# Editing a nanobody against KhpA

The target is the RNA-binding protein KhpA from Synergistales.

Target sequence: MMANYQELVKYIVDHLVTIPDQVEITTEVNDRGIVMVLIKVASEDVGRVIGKRGATINAIRLVAKAAAVKENERVEVDIEAD

Starting nanobody, numbered sequentially rather than by an antibody scheme: DVQLVESGGGLVQPGGSLRLSCAASGFTFSSYEMGWFRQAPGKEREFIGAISDDGRETFYAVSVKGRFTISRDNSKNTLYLQMNSLRPEDTAVYYCAAFDFGPDSPSGIKYWGQGTLVTVSS

Predicted structure:
Amino acid sequence: MMANYQELVKYIVDHLVTIPDQVEITTEVNDRGIVMVLIKVASEDVGRVIGKRGATINAIRLVAKAAAVKENERVEVDIEAD
Amino acid sequence: DVQLVESGGGLVQPGGSLRLSCAASGFTFSSYEMGWFRQAPGKEREFIGAISDDGRETFYAVSVKGRFTISRDNSKNTLYLQMNSLRPEDTAVYYCAAFDFGPDSPSGIKYWGQGTLVTVSS
Repeated sequence: MMANYQELVKYIVDHLVTIPDQVEITTEVNDRGIVMVLIKVASEDVGRVIGKRGATINAIRLVAKAAAVKENERVEVDIEAD
Repeated sequence: DVQLVESGGGLVQPGGSLRLSCAASGFTFSSYEMGWFRQAPGKEREFIGAISDDGRETFYAVSVKGRFTISRDNSKNTLYLQMNSLRPEDTAVYYCAAFDFGPDSPSGIKYWGQGTLVTVSS
């Protein structure tokens, strides 16, 4: 089930960035049982993932959270520092 | 013509706090989303956080959430980074940057600052 969030988020992010080869999406479950989806992209692509006033990253979060309801999971999406 | 000049870097002890400033000139600061990045020795430049053009939305990398706060003062053309609970791994050169969300910017960053060094050490 965690692979679905990685595939979903990676598909979106790959289409937003200029260096798809540097896109890394990982998932971890924290000690509260929340699935953490971490996005790592080239520094020059971070703005493309965030979007103006956060519109893009918030849209990604909304989609991931909707998918999480279907799986009875709680998910958070964040940007990972390298 | 365009300048982003960071200041406020220095030596600080673990657990300490530091406030960085980024003075902008040569462009319309209030029209740009701004961010902070850092580069530790031997590492690639990494994202710290971003703030919307009006200052109402902030975004942070997981590693600094709860410890760092980004703010801006558009009347002074200045971006700020408040760093609390500093750790040795926060040692890096810190850069401010202006994002370009337009279709004409292949890098997504329009302007980079010169950098200011922060050293966290006993």

Every structure and outcome here is a computed view of the interface, not a lab measurement.

## Candidate 1: F101H

There is reason to expect that F101H makes binding neither stronger nor weaker. In CDR3, the phenylalanine rests against target G47, G51 and K52. The smaller histidine keeps both glycine contacts and gives up K52 at no apparent cost. The starting design remains the template, the best design so far.

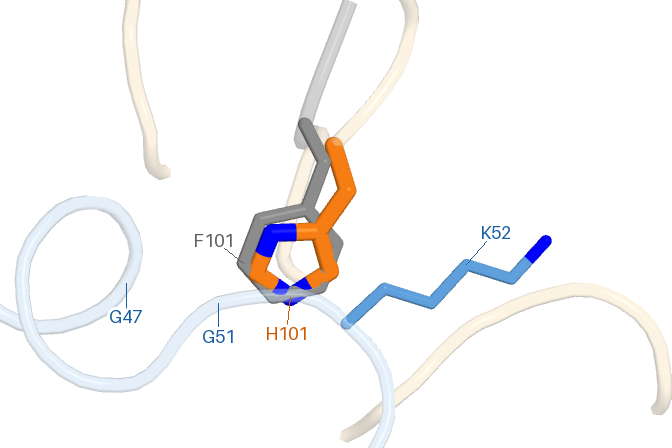
F101H, with the old side chain in gray, the new one in orange, and target G47, G51 and K52 in blue. The close-ups each come from a single predicted structure, whose polar contacts are dashed; the text counts only contacts that most of the models share.

## Candidate 2: E33D

E33D yields a binder predicted to grip the target more firmly than the template does. The CDR1 glutamate lies against target K52 and R53 and hydrogen-bonds to the R53 backbone. Aspartate keeps that bond and forms a salt bridge with K52.

Target K52 also gains a salt bridge with binder D53 and a backbone hydrogen bond with binder S31. Since the charge is unchanged, the shorter acid probably helps through geometry, letting the lysine settle among several partners. This becomes the template.

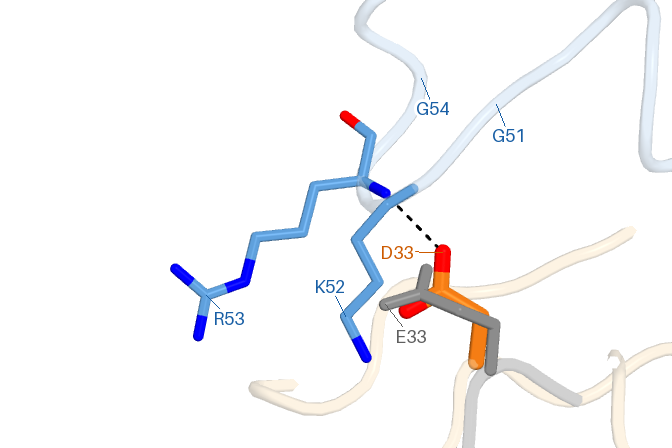
E33D beside target G51, K52, R53 and G54.

## Candidate 3: D33W

When D33W is introduced into the template, predicted binding is weakened. Tryptophan keeps the bond to the target R53 backbone and covers target I50, R53, G54 and I57, but loses the K52 salt bridge. The binder shifts, rearranging framework contacts and breaking the bond from its S31 to target K52. Extra nonpolar surface apparently cannot make up for these disruptions.

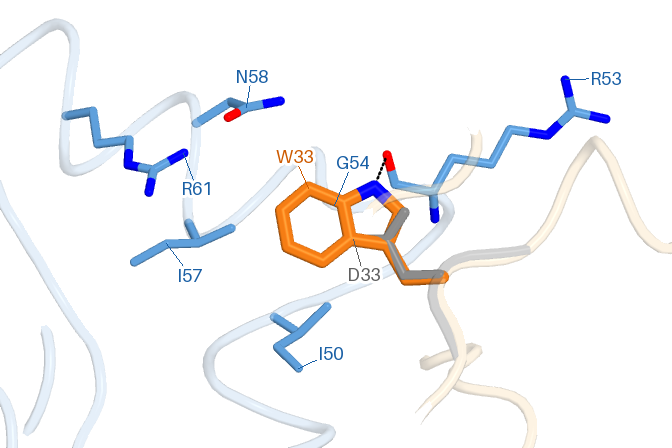
D33W near target I50, R53, G54 and I57, with the old binder laid onto the new pose.

## Candidate 4: Y32L

The predicted effect of Y32L is neutral for binding. Tyrosine and leucine both merely graze target K52, so this CDR1 position seems not to need a ring.

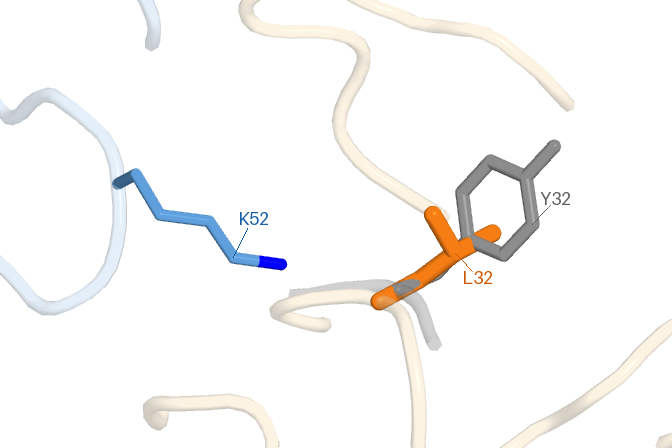
Y32L beside target K52.

## Candidate 5: F101Y

Expect F101Y to leave binding about where it is. Tyrosine keeps the contacts with target G47, G51 and K52 and adds a hydrogen bond to the G51 backbone. A polar group must shed water to make such a bond, which may cancel the benefit.

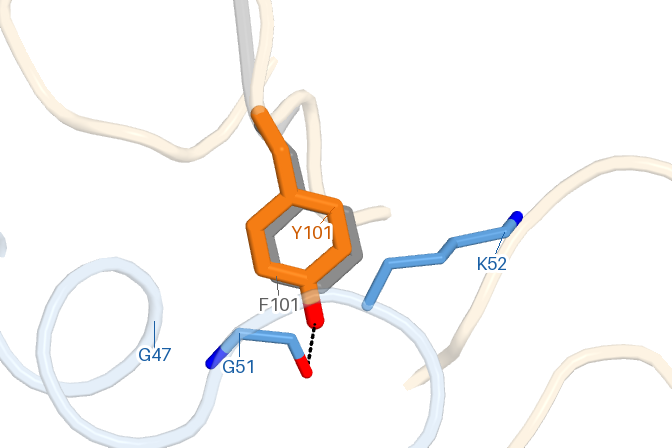
F101Y beside target G47, G51 and K52.

## Candidate 6: F99R+F101R+G108H

F99R+F101R+G108H yields a binder predicted to hold the target far less firmly. In the template, F99 covers target G47, F101 covers G47, G51 and K52, and binder G108 skims target E44 and R48. The variant cannot be placed reliably, so its contacts are unknown. Replacing two rings with positive charges near target R48 and K52 plausibly hurts, but no single edit can be blamed.

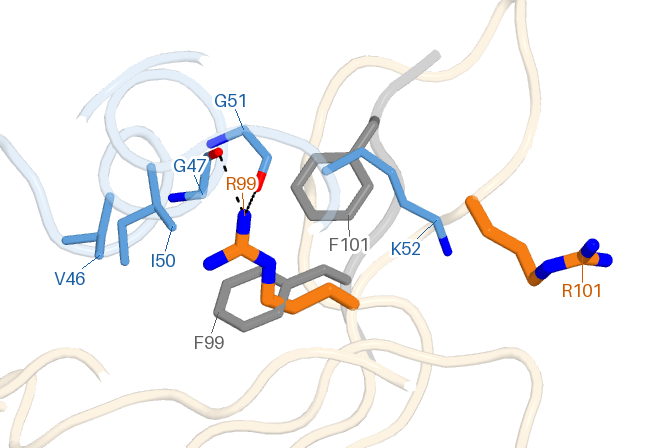
F99R and F101R near target V46, G47, I50, G51 and K52.

## Candidate 7: S52W

With S52W in the template, modelled binding is essentially unchanged. The CDR2 serine touches target R53, while tryptophan also reaches I50 and G54. Binder F59, however, trades target R53 and G54 for R61 and I79. The new ring seems largely to take over surface that was already covered.

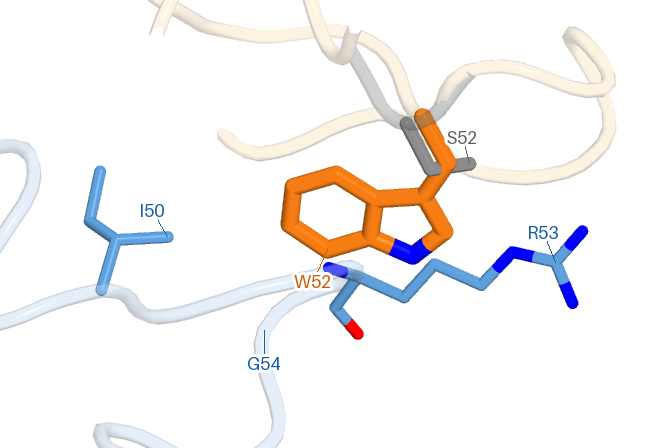
S52W beside target I50, R53 and G54.

## Candidate 8: D53T

For D53T, the computed effect on binding is unfavorable. The CDR2 aspartate forms salt bridges with target K52 and R53, whereas threonine offers only a hydrogen bond to R53. Binder S31 also loses its bond to K52. A neutral hydroxyl looks like a poor substitute for an acid facing this basic pair.

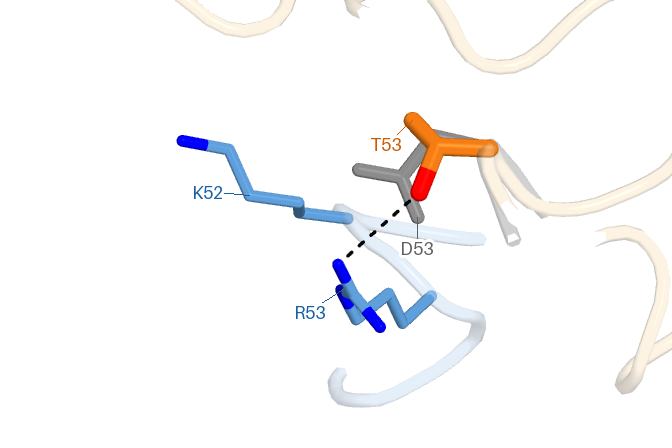
D53T beside target K52 and R53.

## Candidate 9: D53Q

There is reason to expect that D53Q makes binding weaker. Glutamine only brushes target K52 and R53, and the salt bridges and the binder S31 bond vanish again. Two different neutral polar side chains now fall short, suggesting that the charge matters.

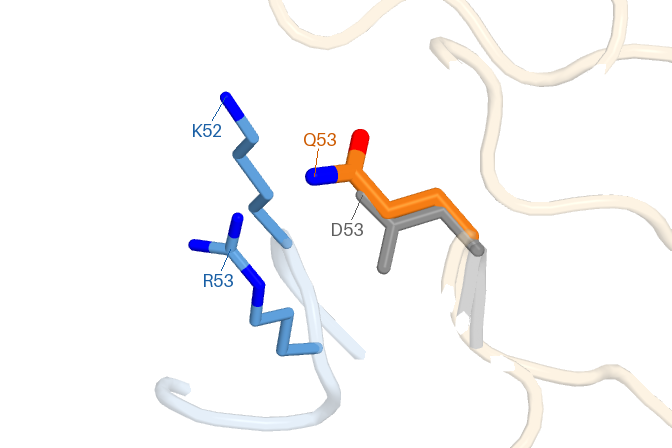
D53Q beside target K52 and R53.

## Candidate 10: Y32T

Y32T yields a binder predicted to grip about as firmly as the template. Threonine is small and branched, yet it has the same marginal contact with target K52 as tyrosine.

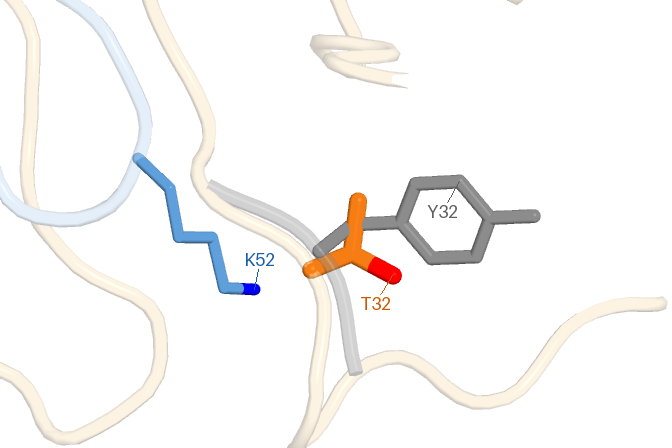
Y32T beside target K52.

## Candidate 11: Y32N

When Y32N is introduced, predicted binding stays essentially the same. The faint contact with target K52 fades, and binder S31 loses its backbone bond to that lysine. That bond therefore seems dispensable, which points to the salt bridges as the real loss in candidates 8 and 9.

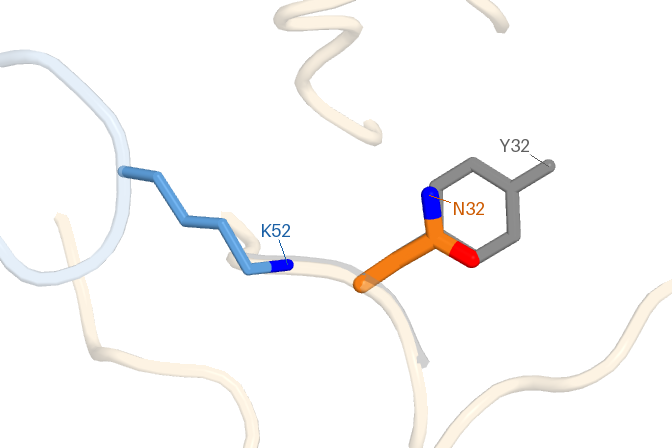
Y32N beside target K52.

## Candidate 12: S31M+D33N+D53S

The predicted effect of S31M+D33N+D53S is strongly unfavorable for binding. All three original residues engage target K52, and the two acids also engage R53. No dependable binding arrangement emerges for the variant. Neutralizing both acids is a likely cause, although their share cannot be separated from that of S31M.

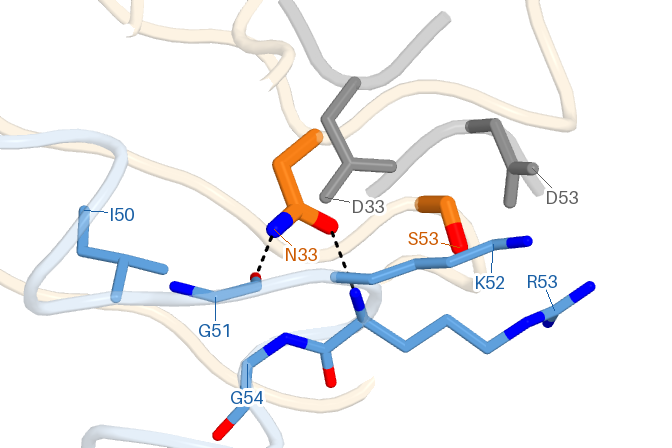
D33N and D53S near target I50 through G54.

## Candidate 13: F101H

On the present template, F101H can be expected to strengthen binding. Histidine retains the phenylalanine's contacts with target G47, G51 and K52 and adds a hydrogen bond to the G47 backbone. Binder D53 also gains packing against target R53.

The same edit is neutral in candidate 1, which differs only in lacking E33D. Perhaps D33 holds the target's K52 loop in a shape that suits histidine, so a neutral edit can deserve another look once its surroundings change. The template is now E33D+F101H.

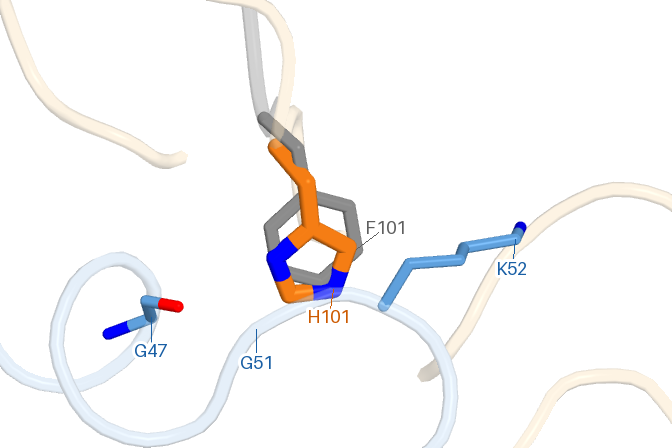
F101H beside target G47, G51 and K52.

## Candidate 14: G108Q

G108Q yields a binder with a looser predicted grip. Like glycine, glutamine hardly reaches target E44 and R48, but its CDR3 neighbors rearrange. Binder S107 gains contacts with target G47 and R48, while binder H101 loses both its bond and its packing with G47. Binder D53 also loses its packing against target R53. The longer side chain may be pushing the loop out of position.

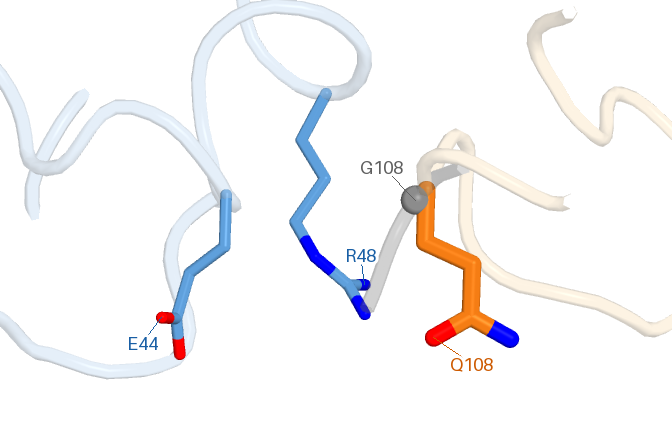
G108Q beside target E44 and R48.

## Candidate 15: G102S+S105A+G108A

When G102S+S105A+G108A goes into the template, predicted binding is improved. The contacts do little to explain why. Binder position 102 still has no consistent partner, A105 keeps the serine's backbone bond to target R48, and A108 adds only a glancing contact with target G47. Binder H101 even loses its hydrogen bond to G47.

Replacing two glycines might stiffen CDR3 and lower the cost of ordering it, but no edit is tested alone. All three join the template.

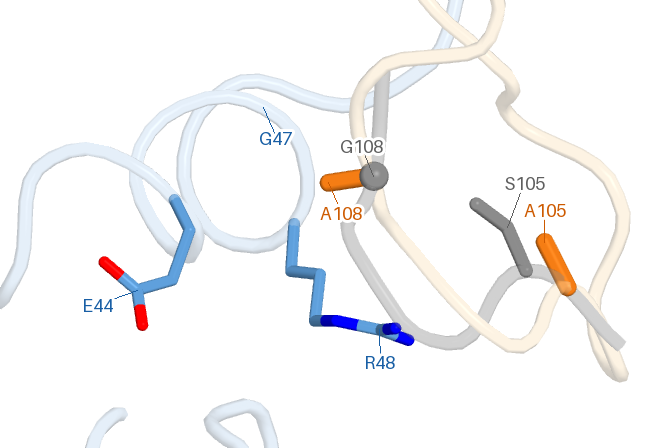
G108A and S105A near target E44, G47 and R48.

## Candidate 16: F99Y

F99Y comes out as unfavorable for predicted binding. Either ring sits against target G47, but with tyrosine present, binder H101 loses its own contact there. The added hydroxyl may crowd the spot the two rings share.

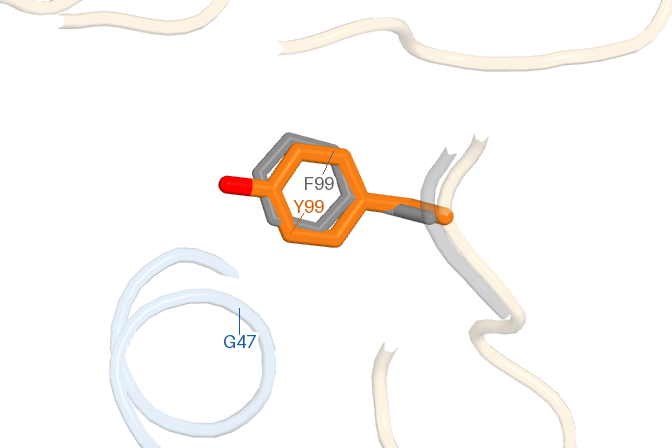
F99Y beside target G47.

## Candidate 17: S31D+H101Y+A108G

There is reason to expect weaker binding from S31D+H101Y+A108G. Binder D31 keeps the backbone bond to target K52, Y101 adds a bond to the target G51 backbone, and G108 bonds backbone to backbone with target E44. Meanwhile, framework R45 loses its bond to target S43. New hydrogen bonds are evidently no guarantee of progress, and the responsible edit is unclear.

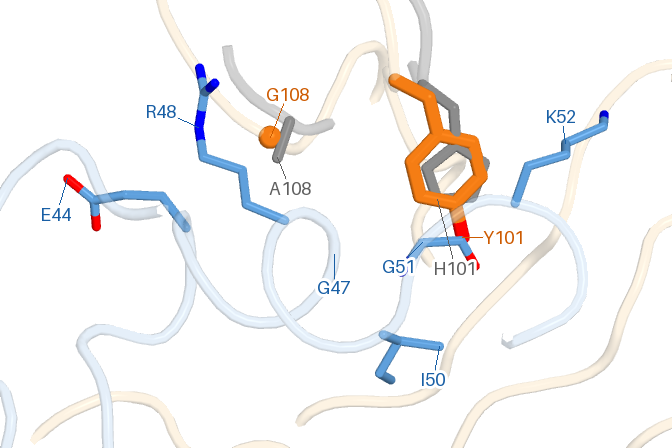
H101Y and A108G near target E44, G47, R48, G51 and K52.

## Candidate 18: D53W+F59R+F99T

D53W+F59R+F99T yields a binder predicted to grip far less firmly. It removes the acid paired with target K52 and R53, the CDR2 ring lying across target I50, R53, G54 and I57, and the ring over target G47. Any of these could matter, and the variant's placement is too uncertain to show new contacts.

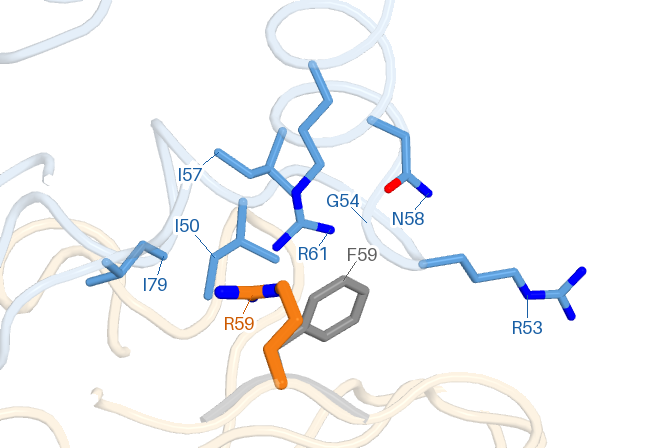
F59R near target I50, R53, I57 and R61, with the variant laid onto the earlier design's pose.

## Candidate 19: D33G

When D33G is introduced, predicted binding is greatly weakened. Glycine removes the side chain that pairs with target K52, at a position that also bonds to the R53 backbone, and no trustworthy complex is obtained. Such a large loss from one edit suggests that D33 anchors the interface. Tryptophan may cost less because it keeps the backbone bond and adds packing.

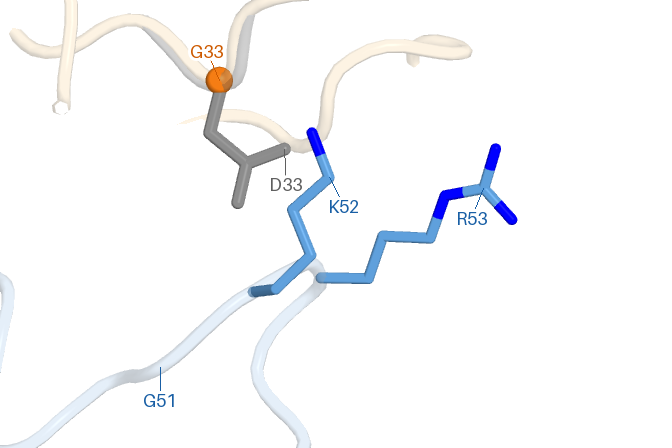
D33G near target G51, K52 and R53, with the variant laid onto the earlier design's pose.

## What the predictions favor

The best design is candidate 15, carrying E33D+F101H+G102S+S105A+G108A. It is predicted to bind far better than the start, with moderate confidence in the modelled interface.

Final sequence: DVQLVESGGGLVQPGGSLRLSCAASGFTFSSYDMGWFRQAPGKEREFIGAISDDGRETFYAVSVKGRFTISRDNSKNTLYLQMNSLRPEDTAVYYCAAFDHSPDAPSAIKYWGQGTLVTVSS

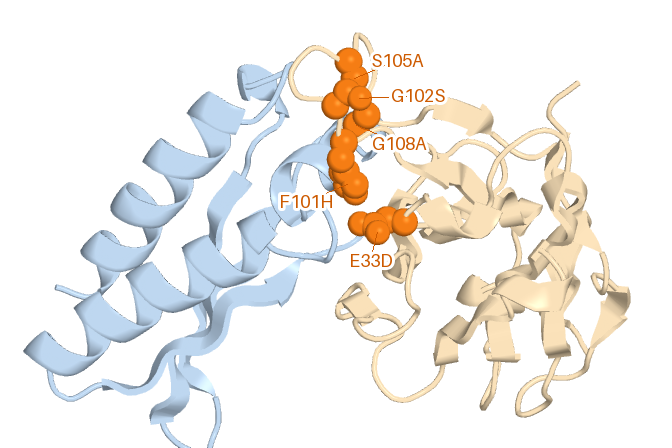
The final complex, with the target in pale blue, the binder in pale orange, and side chains that differ from the start as orange spheres.

Above all, the predictions favor aspartates at binder positions 33 and 53, facing target K52 and R53. Over the target's G47 and G51, they favor flat rings: phenylalanine at binder position 99 and, once D33 is present, histidine at 101. Binder S102, A105 and A108 are favored as a set.

Binder F59 covers the patch around target I50 and I57, though it is never edited alone. The framework also contributes, with F47 against target V46, I50 and I79 and K65 paired with target D78, but no edit tests it.

Binder position 32 tolerates varied side chains, and tryptophan at 52 brings no gain. The predictions argue against removing either aspartate's charge, lengthening residue 33, adding a hydroxyl to F99 or placing glutamine at 108. Less certainly, they also disfavor swapping interface rings for arginines near this basic surface.